User: My target is a putative calpain-like cysteine peptidase from Trypanosomatidae: MGGSNSTNRKIIYKNGRPTFKGDEVVKGFERDNGLLFRIVKRKKGHQTWAFYNDTTQYNMRINVTFAAGCELTALGHTKVVKGERGEWVATVVVMPGKTEMFVEGKIEGFKSNMDAYPVMSDGNGNRLAAGGAVAN

My starting design is a 63-residue minibinder: MDFEIEFYLNGRQVTAEEFDPREMRDAVQSLAEELKDGESVEQNLRLPDGNRYEFRIRRRRRA

In silico complex, binder last:
């Protein structure tokens, strides 16, 4: 019985830990030692994605375009819309220390765009009040 | 393995070492290992300092 050596990379989080346990964790971007983590659970052609923001100072706006052949269900606070060519566009903002469930389904190729911006702004350069809660 | 990998910094194609070779290798390798023949993945990140980092991975179809 030849055991394959699993590549058990030790994930070290600096500022907390994700609340979703997946089968693999992929650093979303490597600047500043892996500030955003994509967490994936795979099960027989089905994937569940979550993002964990391991920063204390940046919101992460995540926008992923999935091919039209994908079958997706939005999770958590994710908004999913279908584009003119049948592609799926999924968007979520992940605040510091938060784990956001993103999407699940049959996933093929994708294009992701991520913007990191300070928690004291709206991502468009405008400053927001401290404390985060806005009266509605 | 037949992969095409491209790195861009602020829209200019750069080498893997110029991009951030130590921190990006694991992410790129993990994504490449999950691609099927003919699939591609692109990832873009814009940081508050104004820099935009992009990589693109495409797995070539095998005969």
């Amino acid at each position: 019985m030849g055991g394959s050596n699993s590549t058990n990379r030790k994930i070290i989080y600096k500022n907390g830990r994700p609340t979703f346990k997946g089968d693999e964790v992929v650093k979303g971007f490597e600047r500043d030692n892996g500030l955003l983590f994509r967490i994936v659970k795979r099960k027989k052609g089905h994937q569940t994605w979550a993002f964990y923001n391991d920063t204390t100072q940046y919101n992460m706006r995540i926008n992923v375009t999935f091919a039209a052949g994908c079958e997706l269900t939005a999770l958590g606070h994710t908004k999913v819309v279908k584009g003119e060519r049948g592609e799926w566009v999924a968007t979520v903002v992940v605040m510091p220390g938060k784990t956001e469930m993103f999407v699940e389904g049959k996933i093929e190729g994708f294009k992701s765009n991520m913007d990191a911006y300070p928690v004291m702004s709206d991502g468009n350069g405008n400053r927001l009040a401290a404390g985060g809660a806005v009266a509605n | 393995m037949d992969f095409e990998i491209e790195f861009y910094l602020n829209g200019r194609q750069v080498t893997a070492e110029e991009f951030d070779p130590r921190e990006m290798r694991d992410a790129v390798q993990s994504l490449a290992e999950e691609l099927k023949d003919g699939e591609s993945v692109e990832q873009n990140l814009r940081l508050p300092d104004g820099n935009r980092y992009e990589f693109r991975i495409r797995r070539r179809r095998r005969a």

Where does it sit?

Reply: The binder's second strand pairs with the target's strand from F110 to A116 through backbone hydrogen bonds. Its helix lies by target V26, E30 and R42, and binder L45 rests against target F29 and M114. All structures and binding outcomes here are computed predictions, not measurements. Each round modifies the working design, meaning the best so far.

User: Where does E34H/N44S land relative to the start?

Reply: Above it in the predictions, so it becomes the working design. On the helix, H34 trades a salt bridge with target R42 for a hydrogen bond and removes a negative charge near target E24, plausibly easing repulsion. S44 keeps the strand pairing but gives up asparagine's side-chain bonds to target S112 and N113. Either substitution could be responsible.

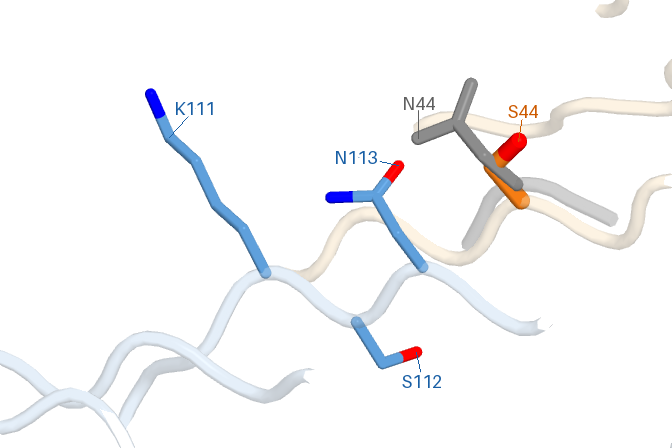
N44S is shown with target K111, S112 and N113, with the old side chain gray, the new one orange and target residues blue. These views use one predicted model apiece and draw its polar contacts as dashes; the text goes by what most predictions agree on, which may be fewer bonds.

User: Would F19E/L45F be preferred over the working design?

Reply: Yes, it is predicted to bind better, and both substitutions stay. F45 keeps leucine's contacts with target F29 and M114 and also reaches L36 and M60, suggesting that the ring fills this hydrophobic patch more fully. Helix position 19 makes no lasting contact either way.

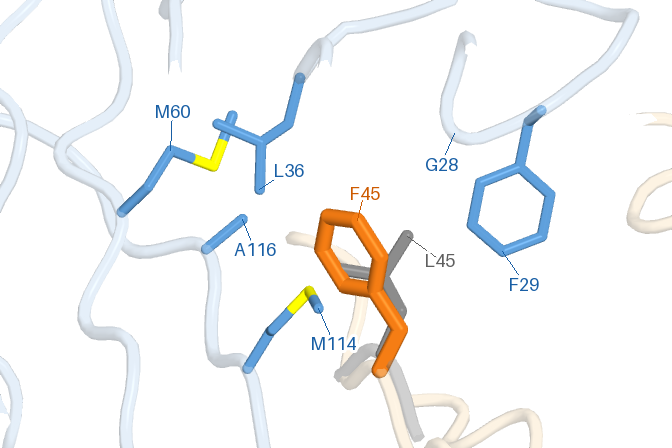
L45F is shown with target F29, L36, M60 and M114.

User: Does E42K/Q43V/L47I hold on more tightly?

Reply: Seemingly not; its predicted grip loosens greatly. In the working design, these strand positions touch target K111, M114 and F29, respectively. The variant cannot be placed reliably, so repulsion between binder K42 and target K111 is only a guess.

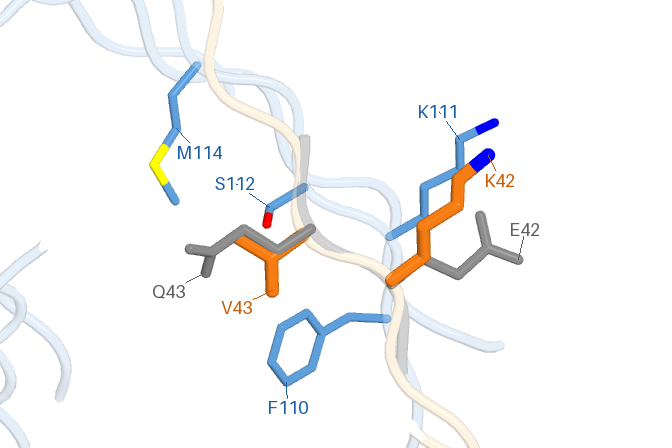
E42K/Q43V is overlaid on the earlier design's pose beside target F110, K111, S112 and M114.

User: What's E23I/S44D likely to do to binding?

Reply: Likely diminish it, according to the prediction. On the helix, isoleucine cannot make glutamate's side-chain hydrogen bonds to the backbone of target E30 and R31, and nearby packing is lost too. D44 adds a hydrogen bond to target N113, apparently without compensating.

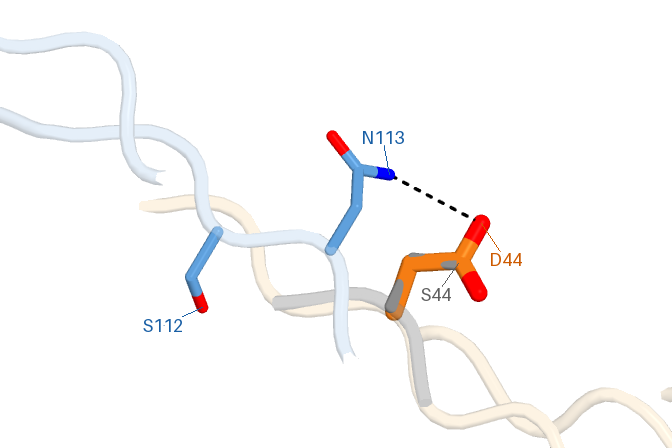
S44D is shown with target S112 and N113.

User: I only have budget for variants that improve binding. Does E39S/F45V qualify?

Reply: It doesn't; predicted binding falls sharply. Binder E39 normally touches target E108, and valine is much smaller than the ring occupying the hydrophobic patch. With no trustworthy placement for the variant, the cause remains open.

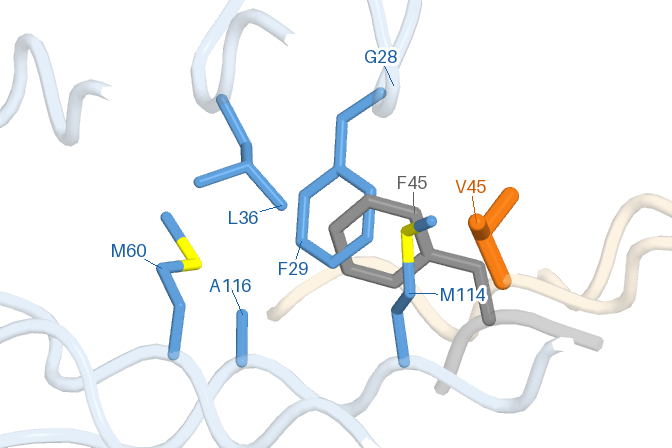
F45V is shown with target F29, L36, M60 and M114.

User: Does Q43E/L47Y push affinity up or down?

Reply: Up, as modelled, and both carry forward. Position 43 exchanges contact with target M114 for a salt bridge to R38, a hydrogen bond to S112 and packing against F110. Y47 retains leucine's contact with target F29, extends to R31 and D32, and hydrogen-bonds to the backbone of E30 and R31. A ring with a polar tip seems well suited to this target loop.

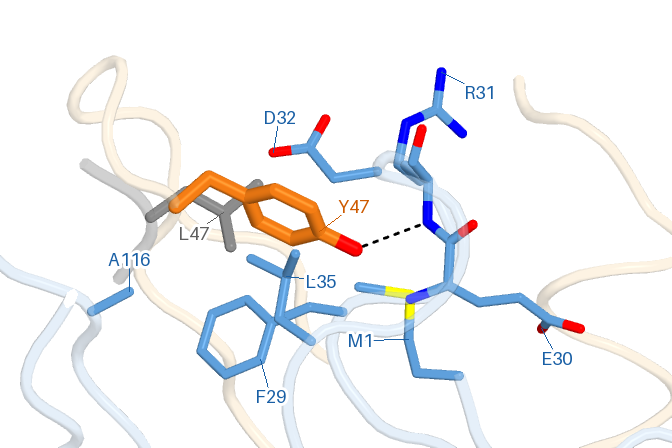
L47Y is shown with target F29, E30, R31 and D32.

User: Where does A27V/R46F land relative to the working design?

Reply: On par in the predictions, so neither is kept. V27 gives the helix a contact with target V26 that alanine lacks. F46, like arginine, lies against target D115 and pairs with M114 and A116 through its backbone, which may explain the tolerance.

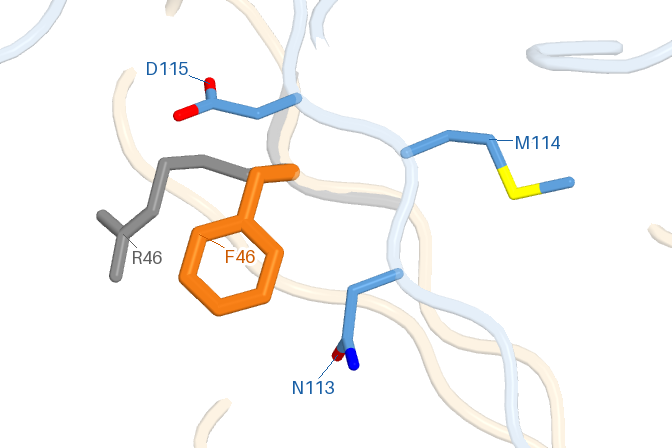
R46F is shown with target N113, M114 and D115.

User: Would P21A/A27R/S40A be preferred for engaging the target?

Reply: Yes, its computed binding is better, and all three join the working design. Unlike alanine, R27 reaches target V26 and F29 and hydrogen-bonds to the backbone of K27, despite approaching the positive R38. Position 40 goes from a glancing contact to backbone pairing with target F110, while helix position 21 stays off the interface. The contributions cannot be separated.

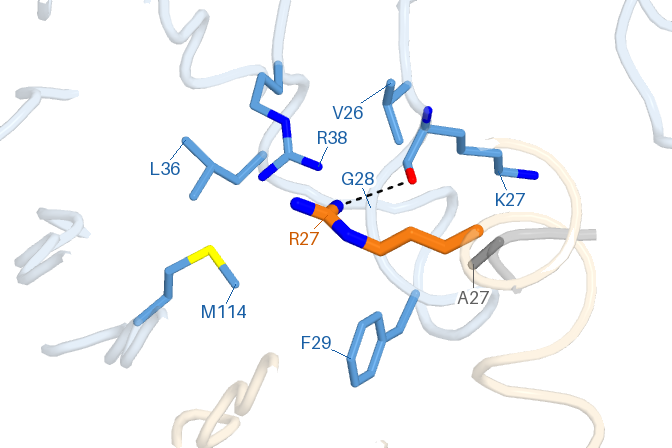
A27R is shown with target V26, K27, F29 and R38.

User: Does F45V/F55W hold on more tightly?

Reply: Seemingly not; its modelled grip stays similar, so the working design stands. V45 keeps target F29 and M114 but loses the rest of the patch. On the third strand, position 55 leaves target F29 and only grazes G28. Valine at 45 is therefore tolerable in this setting, perhaps because binder E43 and Y47 now support the strand.

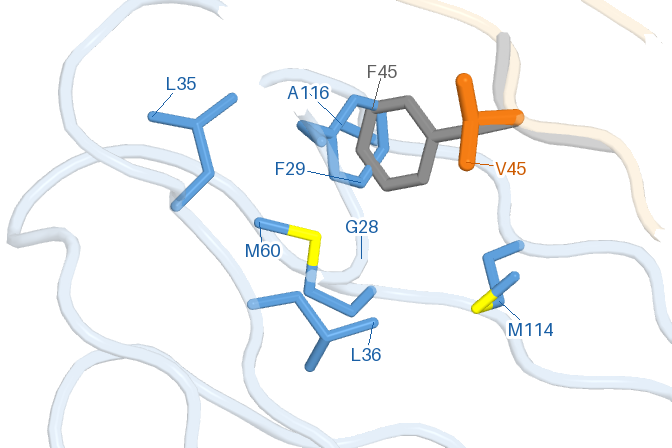
F45V is shown with target F29, L35, L36, M60 and M114.

User: What's D26G/N51D likely to do?

Reply: It is expected to enhance binding, and both are adopted. G26 removes a negative helix side chain near target E30 and hydrogen-bonds to that residue through its backbone. On the third strand, D51 turns a faint contact with target R31 into a salt bridge. Both plausibly improve the charge match with this loop.

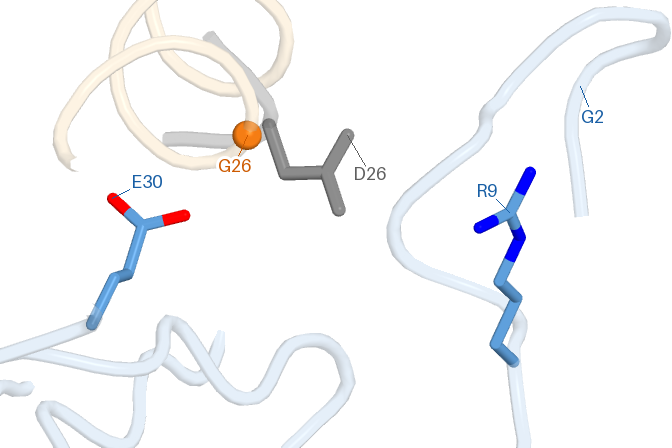
D26G is shown with target G2, R9 and E30.

User: Does M24R/R52Q qualify for my budget?

Reply: It doesn't; computed binding drops steeply. Helix position 24 presses closer to target E30, while binder E23 and G26 lose their hydrogen bonds to that loop. Q52 forfeits the third strand's salt bridge to target D115. That bridge also disappears harmlessly with A27V/R46F, so disturbance at the loop may matter more.

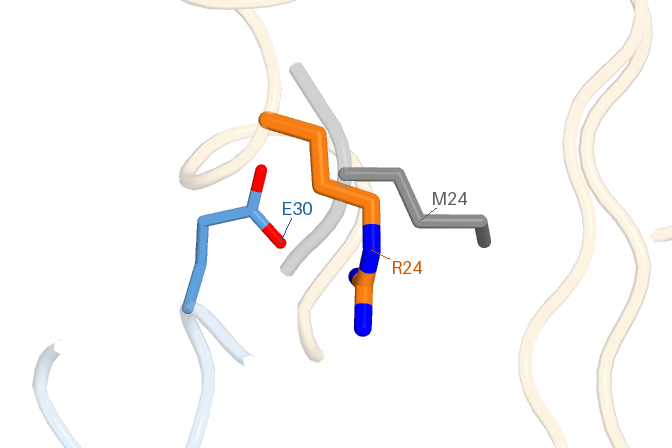
M24R is shown with target E30.

User: Does R25K/S30R/Y47W push affinity up or down?

Reply: Down, in the prediction. W47 still covers the target loop but lacks tyrosine's bonds to the E30 and R31 backbone, suggesting that bulk alone is insufficient. On the helix, R30 replaces a hydrogen bond to target E24 with simple packing, and K25 loses a marginal contact with target E30.

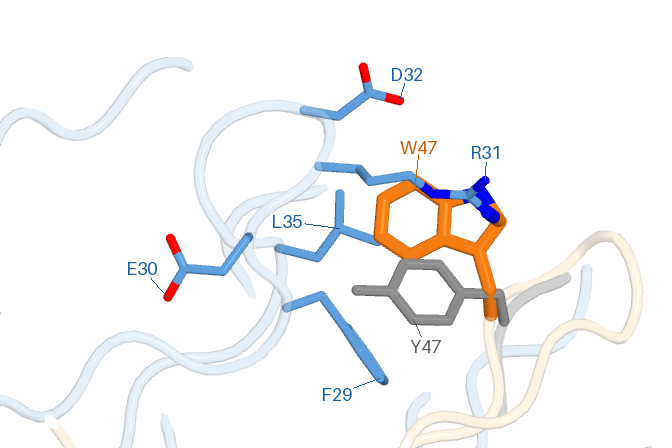
Y47W is shown with target F29, E30, R31, D32 and L35.

User: Where does A40Q/E42D/R46I land?

Reply: Level with the working design in predicted binding, so nothing is carried forward. All three positions keep their pairing along the target's F110 to A116 strand. Those bonds use the backbone, which probably explains the freedom in side chains.

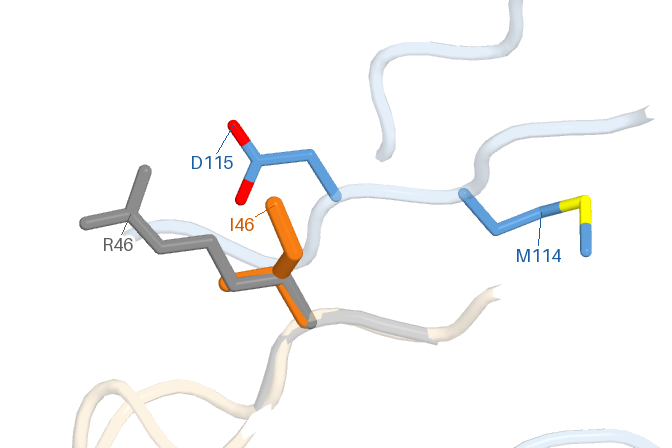
R46I is shown with target M114 and D115.

User: Would E23I/E43R be preferred?

Reply: No, the working design is predicted to bind far better. R43 puts a positive charge beside target R38 in place of a salt bridge, and loses target F110 and S112. I23 still touches target R31 but no longer bonds to its backbone. The charge reversal is a likely cause, though it is not isolated.

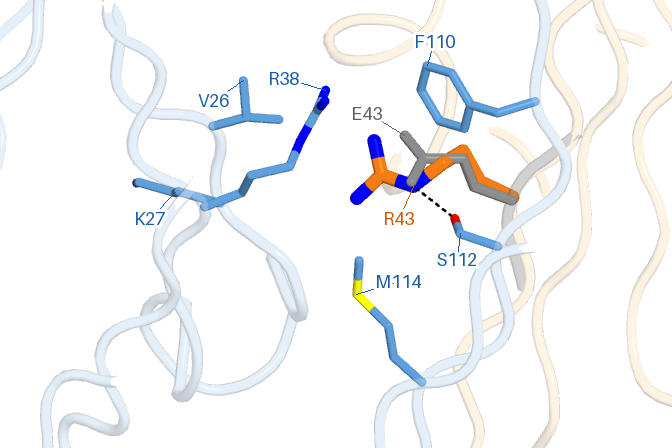
E43R is shown with target R38, F110 and S112.

User: Does Y47I/Y53W hold on more tightly?

Reply: Seemingly not; its computed grip is much looser. I47 leaves the target's F29 to D32 loop and touches A116 instead. On the third strand, W53 keeps target R31 and adds F29, but apparently cannot replace the packing and hydrogen bonds of binder Y47.

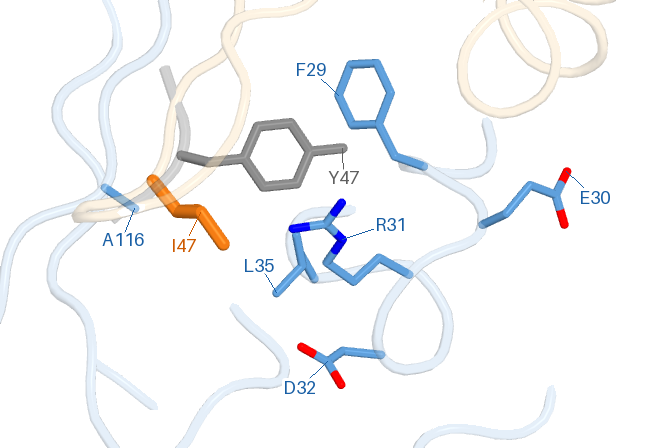
Y47I is shown with target F29, E30, R31, D32 and A116.

User: What's S30A/S44N likely to do?

Reply: It is expected to diminish binding. A30 lacks the hydroxyl that bonds to target E24, and binder G26 loses its bond to target E30. N44 regains a hydrogen bond to the target S112 backbone, which seems not to offset those losses.

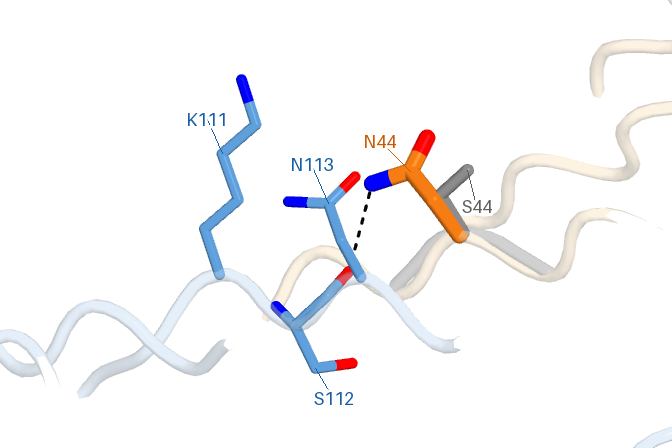
S44N is shown with target K111, S112 and N113.

User: Does E23R/Y47N/R52V earn a place in my budget?

Reply: It doesn't; predicted binding goes down. R23 gains a salt bridge with target E30 but sits near the like-charged R31. N47 loses tyrosine's hold on that loop and only brushes target A116, while V52 gives up the bridge to target D115. Any of these could contribute.

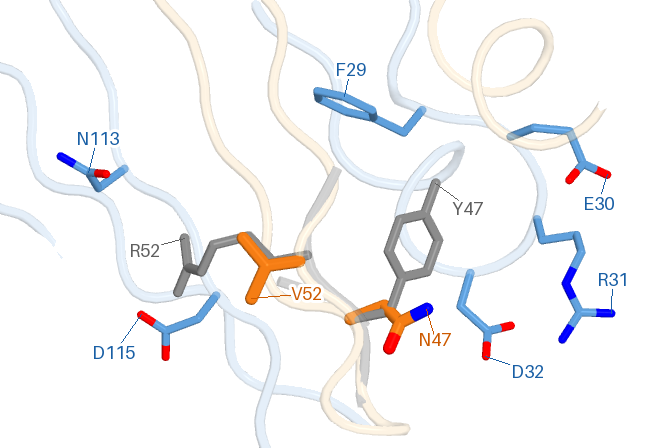
Y47N/R52V is shown with target F29, E30, R31, D32 and D115.

User: Which design is best overall?

Reply: The one carrying F19E/P21A/D26G/A27R/E34H/S40A/Q43E/N44S/L45F/L47Y/N51D. It is predicted to bind far better than the start, with a confidently modelled interface.

Its sequence is: MDFEIEFYLNGRQVTAEEEDAREMRGRVQSLAEHLKDGEAVEESFRYPDGDRYEFRIRRRRRA

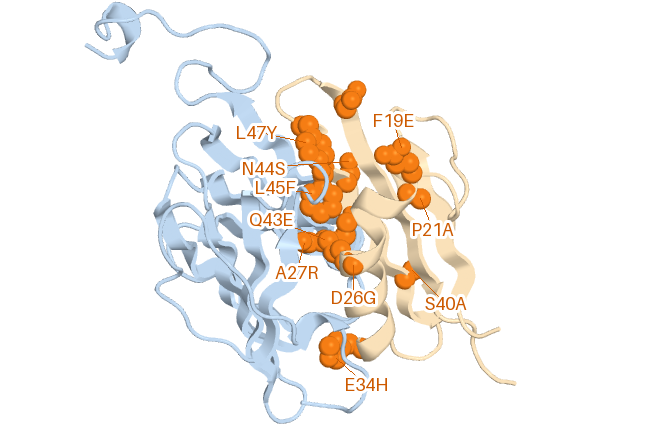
The final complex shows the target in pale blue and the binder in pale orange, with side chains that differ from the start as orange spheres.

User: What does this target want from a binder?

Reply: The predictions favor a strand paired with target F110 to A116, plus a hold on the target's F29 to D32 loop. Since substitutions come in groups, individual preferences are inferences.

On the binder strand, they favor glutamate at 43 facing target R38, and tyrosine at 47 to both cover the loop and bond to its backbone. Position 45 suits a hydrophobic residue against target F29 and M114, with phenylalanine safer than valine. Positions 40, 42 and 46 work largely through their backbones and accept some variety, while serine features in the better designs at 44.

Around the strand, the predictions favor acidic residues at binder 49 and 51 beside target R31, and a helix offering hydrogen bonds from E23, G26, R27 and S30. They argue against a positive charge at binder 43, acidic side chains at 26 and 34 near target glutamates, and replacements for binder E23 or Y47 that give up their side-chain bonds to the target loop's backbone.